Designing a nanobody against the beta-glucoside-specific PTS system IIABC component

The target is the beta-glucoside-specific PTS system IIABC component from Bacilli.

Target sequence: MGGFIATYLFGIPKDAKEKADNYGKSVQMETIQPTLRVVTTPEFSSSTIASPLEGNVKELSTIEDEVFSSGMLGKGVAIEPDNGDVVSPVAGVVTTVFPTKHAIGLTSDDGVEILIHIGMDTVGLNGEAFESFVKQNDRVKKGDLLVRADLSKIKAAGLSIITPVVITNSDTYRKIIISHGGKISKGQEIITVKA

Starting nanobody binder, numbered sequentially along the chain: QVQLQESGGGLVQPGGSLRLSCAASGRISSSDDMSWFRQAPGKEREFVAVAKGGNGRTFYADSVQGRFTVSRDDAKNTVYLQMNSLKPEDTAVYYCAIVNLLTLGSGNLYWGQGTQVTVSS

The predicted pose of the binder on its target:
């Protein structure tokens, strides 16, 4: 019975969008300015996604796998990694760890849904190249180690190490901007989404 | 295992509309994504739209955003593509496709046989 995987990429409800629920307290003030609660929200909102990998950034459209290169899963980038340490691109929650640990889903505190798929066809390694440091529902911060991938083992199996990083709720954003091309460090900002 | 049959293609004038249907049978789940691709002569097949499984969200290629609407009827295992404001560059064979989410990354994208759409005056 493996039906629980079927909903996490595309259908998981967003509790993070209800941030205003945390402001139930009222503040009473005895000032000339009558009870103004200063809320410094930008006129437009944006969120930044850090690179989960050190390596070389490429366009998703250049990946040979049509599921990723077509954009049907969302917009994003591909990264050719220099090493196998995969870190969290956001502060948020791990929404899934695939059974074979080759892919991880996250939702940021701002509601950005992210899929990181390590290599191509790597589900076929049956987990042998991957060690997960997180579980579903774990809370993470930017830079927390998620998965360690053995890039040499992936290459030895004849598989690509190219790693899509996809915003799976791209349809909810007005604009998605790639901040870098070429070389990237872990934690460096790579994608900006604007609501 | 999965059989897909598209219908509703044809010849239409620029600015016109068409509605494509794709009936799916075999091993399919309401959690699978049902999508449309197209291939114009001499070009690579390209993504058009997807009706995502589970939550009913839709996603479109930039070239068709605002003109095309994808929808699905899970009781009939059918995905639809409403194409409005058609342009000559929309001329292509339109393919229905299903991706199996349980084995994502293994290339399990099932294809229909396609239906021709021609936009010409």

All structures and effects on binding here are computed predictions rather than measurements.

Trial 1 makes two binder replacements, Ser31Val in the CDR1 loop and Ser106Arg in CDR3. Ser31 grazes target Ala6 and Thr7, and Ser106 grazes target Asp121 and Val123. The predicted effect on binding is negative. The variant has no reliable placement on the target, leaving the cause open.

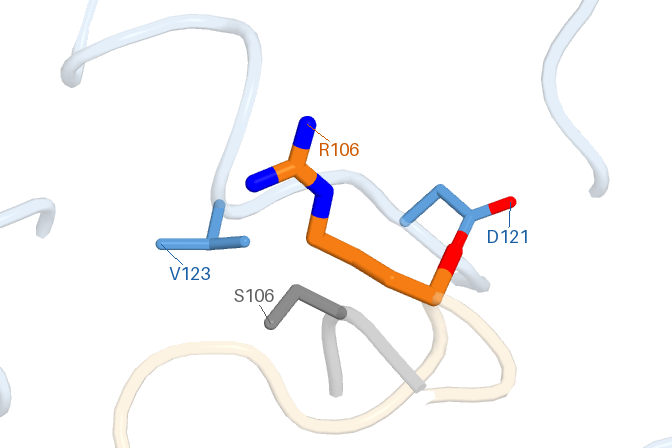
Ser106Arg is shown with the old side chain in gray, the new one in orange, and target Asp121 and Val123 in blue. In every panel, a dashed line is a polar contact in that particular model; the description keeps to bonds found in a majority of the models.

Trial 2 combines Arg57Asn in CDR2 with Leu101Ile in CDR3. Arg57 forms a salt bridge with target Glu113 and rests against Asn169, while Leu101 brushes target Ile5 and Ala6. The computed verdict is that the pair strongly destabilizes binding. The new contacts are uncertain. Neutral asparagine cannot keep the salt bridge, a plausible cause, though the replacement is not tested alone.

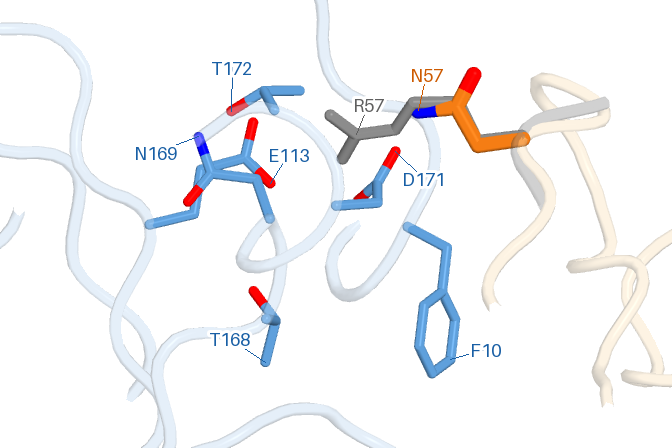
Arg57Asn is overlaid on the earlier pose near target Glu113 and Asn169.

Trial 3 pairs Ser31Thr with Asn55Tyr in CDR2. Ser31 lightly touches target Ala6 and Thr7, while Asn55 lies against target Phe10 and hydrogen-bonds to its backbone. Binding is expected to fall sharply relative to the working design. No dependable pose emerges. Tyrosine may be too long to reproduce asparagine's backbone bond, although threonine could also contribute.

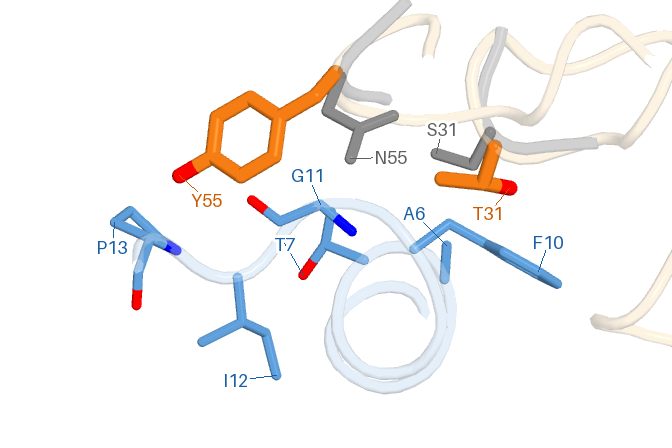
Asn55Tyr and Ser31Thr are overlaid on the earlier pose near target Ala6, Thr7 and Phe10.

Trial 4 makes Lys52Phe in CDR2, where lysine leans on target Phe10 and hydrogen-bonds to the backbone of Thr168. With this replacement, modelled binding appears diminished. The binder's placement is uncertain, but phenylalanine's side chain cannot donate that hydrogen bond, which may explain the loss.

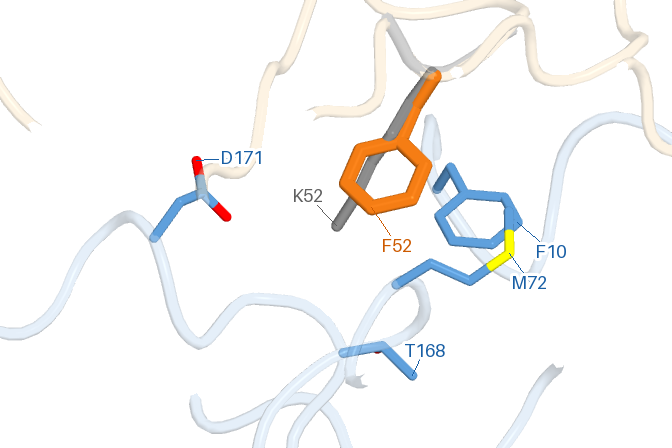
Lys52Phe is overlaid on the earlier pose near target Phe10 and Thr168.

Trial 5 combines Asp33Glu in CDR1 with Ser106Leu. Asp33 just reaches target Leu73, and Ser106 skims target Asp121 and Val123. Carrying both, the binder is predicted to attach less firmly. Both side chains grow, but without a trustworthy pose there is no structural explanation.

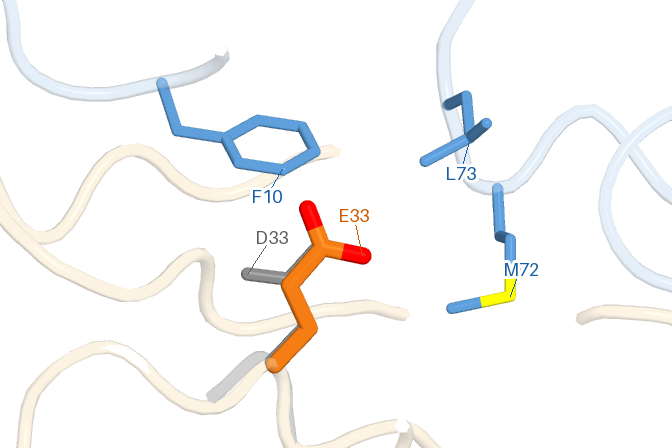
Asp33Glu is overlaid on the earlier pose near target Met72 and Leu73.

Trial 6 makes Thr103Arg in CDR3, where threonine has no consistent target contact. The predicted effect on binding is strongly negative. The variant cannot be placed with confidence. This version of the loop may accommodate a long, charged side chain poorly, but no contacts confirm that.

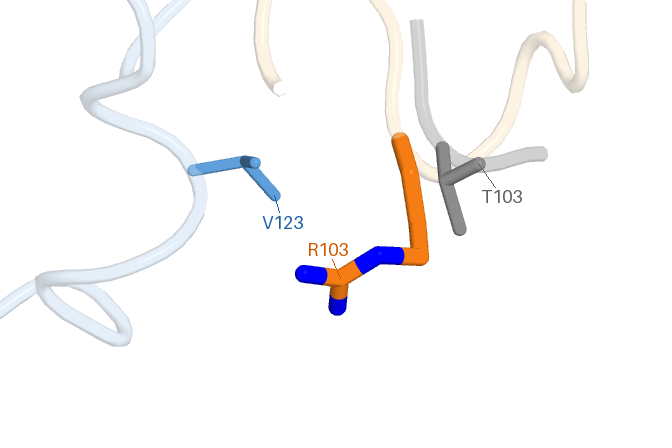
Thr103Arg is shown with target Val123.

Trial 7 makes Asn55Arg and Thr58Ser in CDR2. Asn55 meets target Phe10 through packing and a bond to its backbone, while Thr58 grazes target Asp171. The pair is computed to destabilize binding. The pose is unresolved. Both longer replacements at position 55 accompany losses, suggesting that compact asparagine suits the site, though neither is isolated.

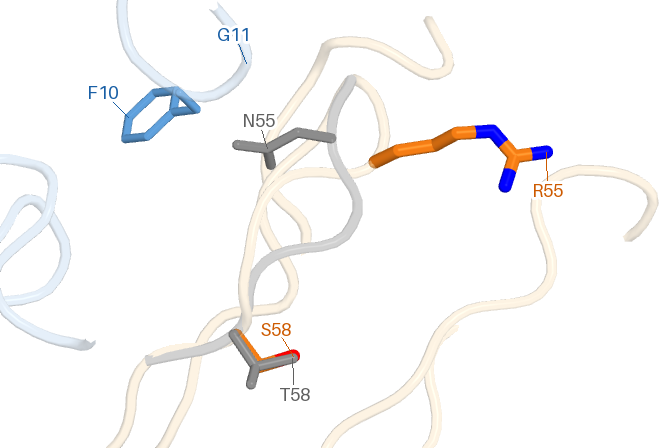
Asn55Arg and Thr58Ser are overlaid on the earlier pose near target Phe10 and Gly11.

Trial 8, still on the starting sequence, combines Gly53Ser in CDR2 with Leu101Ile. Gly53 brushes target Phe10, and Leu101 has marginal contact with target Ile5 and Ala6. Binding is expected to increase greatly, and this variant becomes the working design. Ser53 grazes target Leu9, while Ile101 nestles against target Tyr8 and Leu9. Isoleucine branches closer to the backbone and may fit this hydrophobic patch better, while serine may restrain CDR2. Either could produce the gain. Leu101Ile also appears in trial 2, which makes Arg57Asn the likelier cause of that loss.

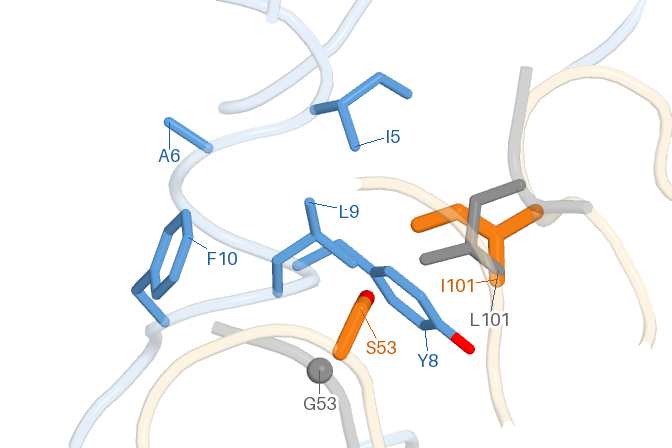
Leu101Ile and Gly53Ser are shown with target Ile5, Ala6, Tyr8, Leu9 and Phe10.

Trial 9 makes Ser31Tyr and Ile101Phe. Ser31 now lacks a steady partner, and Ile101 rests on target Tyr8 and Leu9. In the presence of both replacements, predicted binding appears essentially unaffected, and neither is kept. Tyr31 finds no lasting contact, while Phe101 lies against target Phe98. Trading one hydrophobic contact for another may roughly balance out.

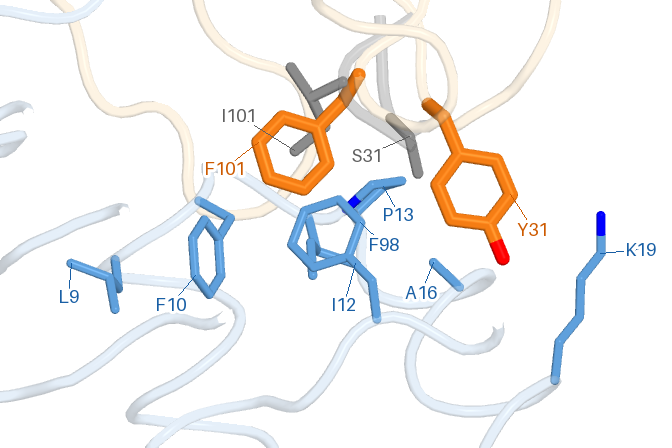
Ile101Phe and Ser31Tyr are shown with target residues including Leu9, Phe10 and Phe98.

Trial 10 makes Leu102Tyr and Gly105Ser in CDR3. Leu102 sits against target Ile5, and Gly105 shares a backbone-to-backbone hydrogen bond with target Asp121. With this pair, the binder is predicted to attach more firmly, and both replacements enter the working design. Tyr102 meets target Phe98, and Ser105 hydrogen-bonds to Asp121. The pose shifts, bringing binder Phe47 against target Gly71 and binder Ser106 against target Asp65. Binder Asn55, Val99 and Ile101 lose their packing with target Phe10, Val67 and Leu9, respectively. The aromatic pairing and the aspartate contacts may outweigh those losses, but the credit cannot be divided.

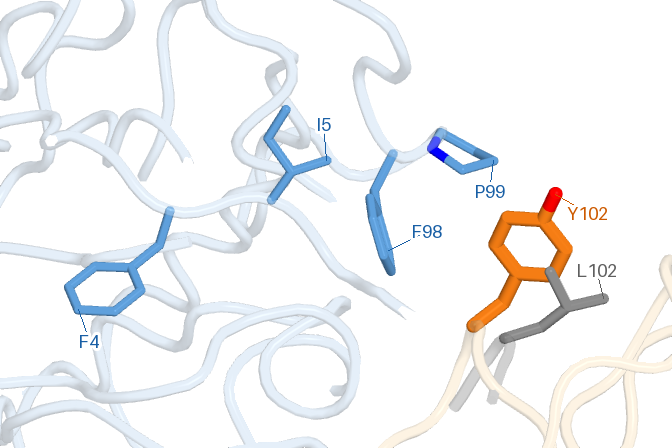
Leu102Tyr is shown with target Ile5, Phe98 and Pro99.

Trial 11 combines Phe59Leu in CDR2 with Val99Phe in CDR3. Phe59 covers target Met72, Gly74, Ser170 and Asp171, while Val99 skims target Val67 and Met72. The predicted effect on binding is negative. Leu59 retains only Met72 and Asp171, while Phe99 presses against target Val67, Met72 and Leu73. In a shifted pose, binder Leu104 leaves target Val67 and Leu73 for Phe98, and binder Ser106 stops packing against target Asp65. Leucine may cover too little surface, or the new ring may displace Leu104.

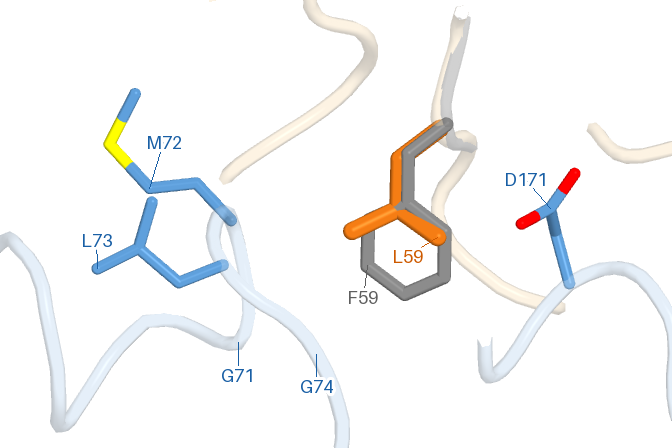
Phe59Leu is shown near target Met72, Gly74 and Asp171, with the old binder overlaid on the new pose.

Trial 12 returns to Thr103Arg, with threonine now lightly touching target Val123. The computed verdict is that it stabilizes binding, and it joins the working design. Arg103 lies against Val123, probably using the hydrocarbon stretch of its side chain. The contrast with trial 6 suggests that the intervening replacements position the loop so that arginine's reach becomes useful.

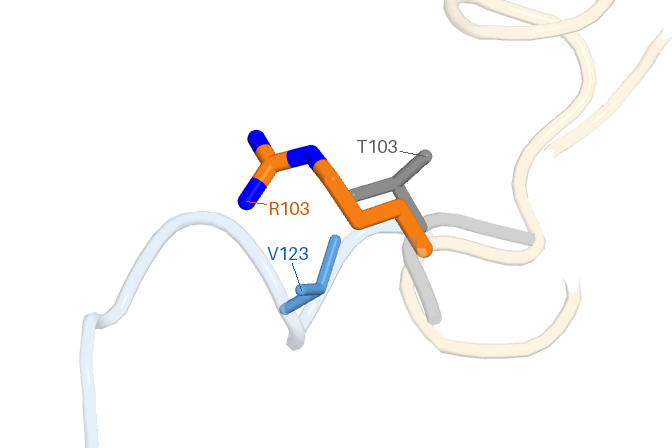
Thr103Arg is shown with target Val123.

Trial 13 makes Tyr102Met and Ser105His. Tyr102 rests on target Phe98, and Ser105 hydrogen-bonds to target Asp121. Binding is expected to drop far below that of the working design. Met102 contacts target Phe98 and Pro99, while His105 lies against target Asp121 and Val123 without the hydrogen bond. The pose moves, and binder Ser106 loses its packing with target Asp65. The added contacts seem a poor exchange for an aromatic pairing and a hydrogen bond.

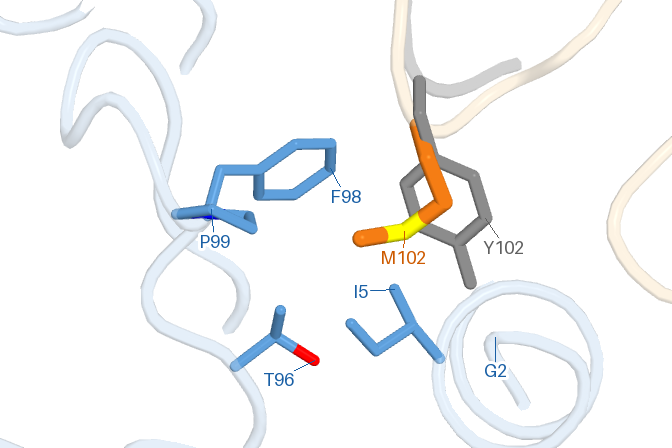
Tyr102Met is shown with target Thr96, Phe98 and Pro99.

Trial 14 makes Tyr102Ile alone, changing the residue that meets target Phe98. With isoleucine present, modelled binding appears greatly diminished. The pose shifts, and Ile102 only grazes the target's Phe98 and His102. Hydrophobicity alone seems insufficient, as a short, branched side chain lacks tyrosine's reach and flat face.

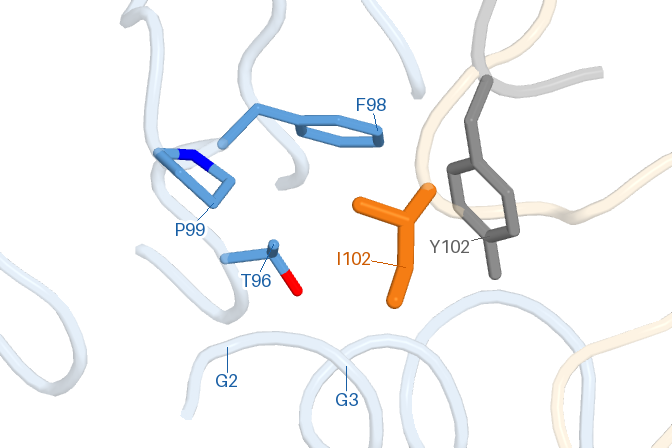
Tyr102Ile is shown with target Thr96, Phe98 and Pro99.

Trial 15 combines Tyr102Trp with Ser106Tyr. Tyr102 contacts target Phe98, while Ser106 sits against target Asp65 and makes a backbone hydrogen bond with it. Carrying these replacements, the binder is predicted to attach much less firmly. Trp102 has no stable contact, and Tyr106 instead lies among target Phe68, Leu73, Phe98 and His117. As the pose changes, binder Phe37 and Leu104 lose their packing with target Glu66 and Val67, respectively. Tryptophan may be too bulky, or Tyr106 may compete for Phe98 and draw the loop away from Asp65.

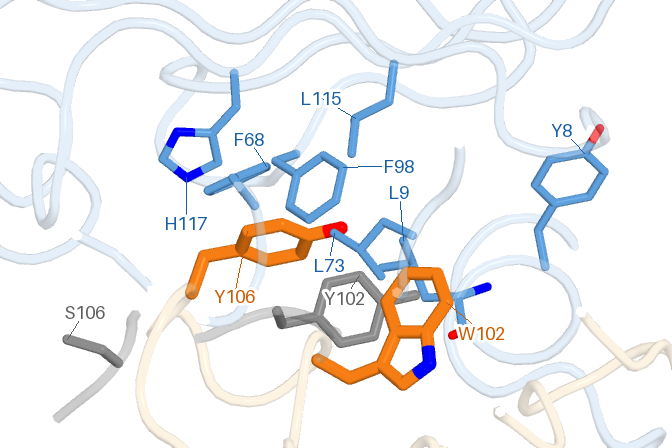
Ser106Tyr and Tyr102Trp are shown near target Phe68, Leu73, Phe98 and His117, with the old binder overlaid on the new pose.

Trial 16 makes Arg103Lys and Ser105Gly. Arg103 leans on target Val123, and Ser105 hydrogen-bonds to target Asp121. The predicted effect on binding is negative. Lys103 has no persistent partner, while Gly105 bonds to Asp121 backbone to backbone. A shifted pose brings binder Ser35 and Val50 onto target Met72, but breaks the packing of binder Phe47 with target Gly71 and of binder Leu104 with target Val67. Binder Ser106 also loses its bond to target Asp65. Positive charge alone may not suffice at position 103, or glycine may loosen the loop.

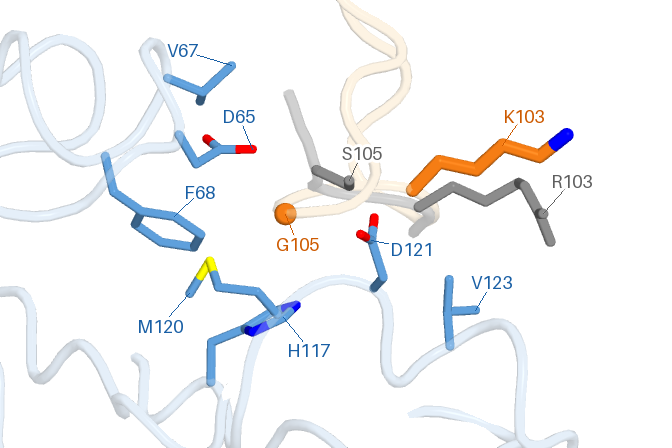
Ser105Gly and Arg103Lys are shown with target Asp65, Val67, Asp121 and Val123.

The best design overall comes from trial 12 and carries Gly53Ser, Leu101Ile, Leu102Tyr, Thr103Arg and Gly105Ser. It is predicted to bind far better than the start, with a confidently modelled interface.

Final sequence: QVQLQESGGGLVQPGGSLRLSCAASGRISSSDDMSWFRQAPGKEREFVAVAKSGNGRTFYADSVQGRFTVSRDDAKNTVYLQMNSLKPEDTAVYYCAIVNIYRLSSGNLYWGQGTQVTVSS

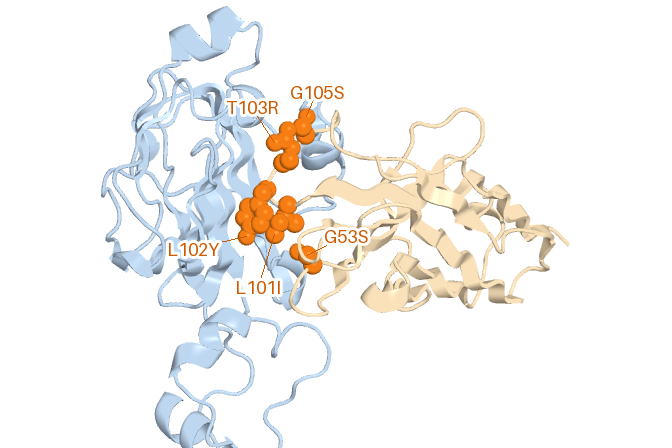
The final complex shows the target in pale blue and the binder in pale orange, with side chains that differ from the start as orange spheres.

The predictions favor a binder that covers the target's Glu66 to Gly74 stretch with aromatic and aliphatic side chains. Binder Phe37, Phe47, Phe59, Leu104, Leu109 and Trp111 supply that cover, and binder Arg45 forms a salt bridge with Glu66, although only Phe59 among these is varied. In CDR2, they favor keeping a positive Arg57 for target Glu113 and a hydrogen-bond donor, Lys52, for the backbone of target Thr168. Binder Ser53 and Ile101 help as a pair, though neither is a main contact in the final interface.

In CDR3, the predictions favor tyrosine at 102 against target Phe98, arginine at 103 against target Val123 once the other replacements are present, and small, polar serines at 105 and 106 beside target Asp121 and Asp65. They argue against swapping Tyr102 for a short, branched side chain and, less certainly because the replacements come in pairs, against enlarging binder positions 55, 99 and 106 or going beyond serine at 105. Extra packing tends not to improve predicted binding when it costs the loop its hold on target Asp65 and Val67.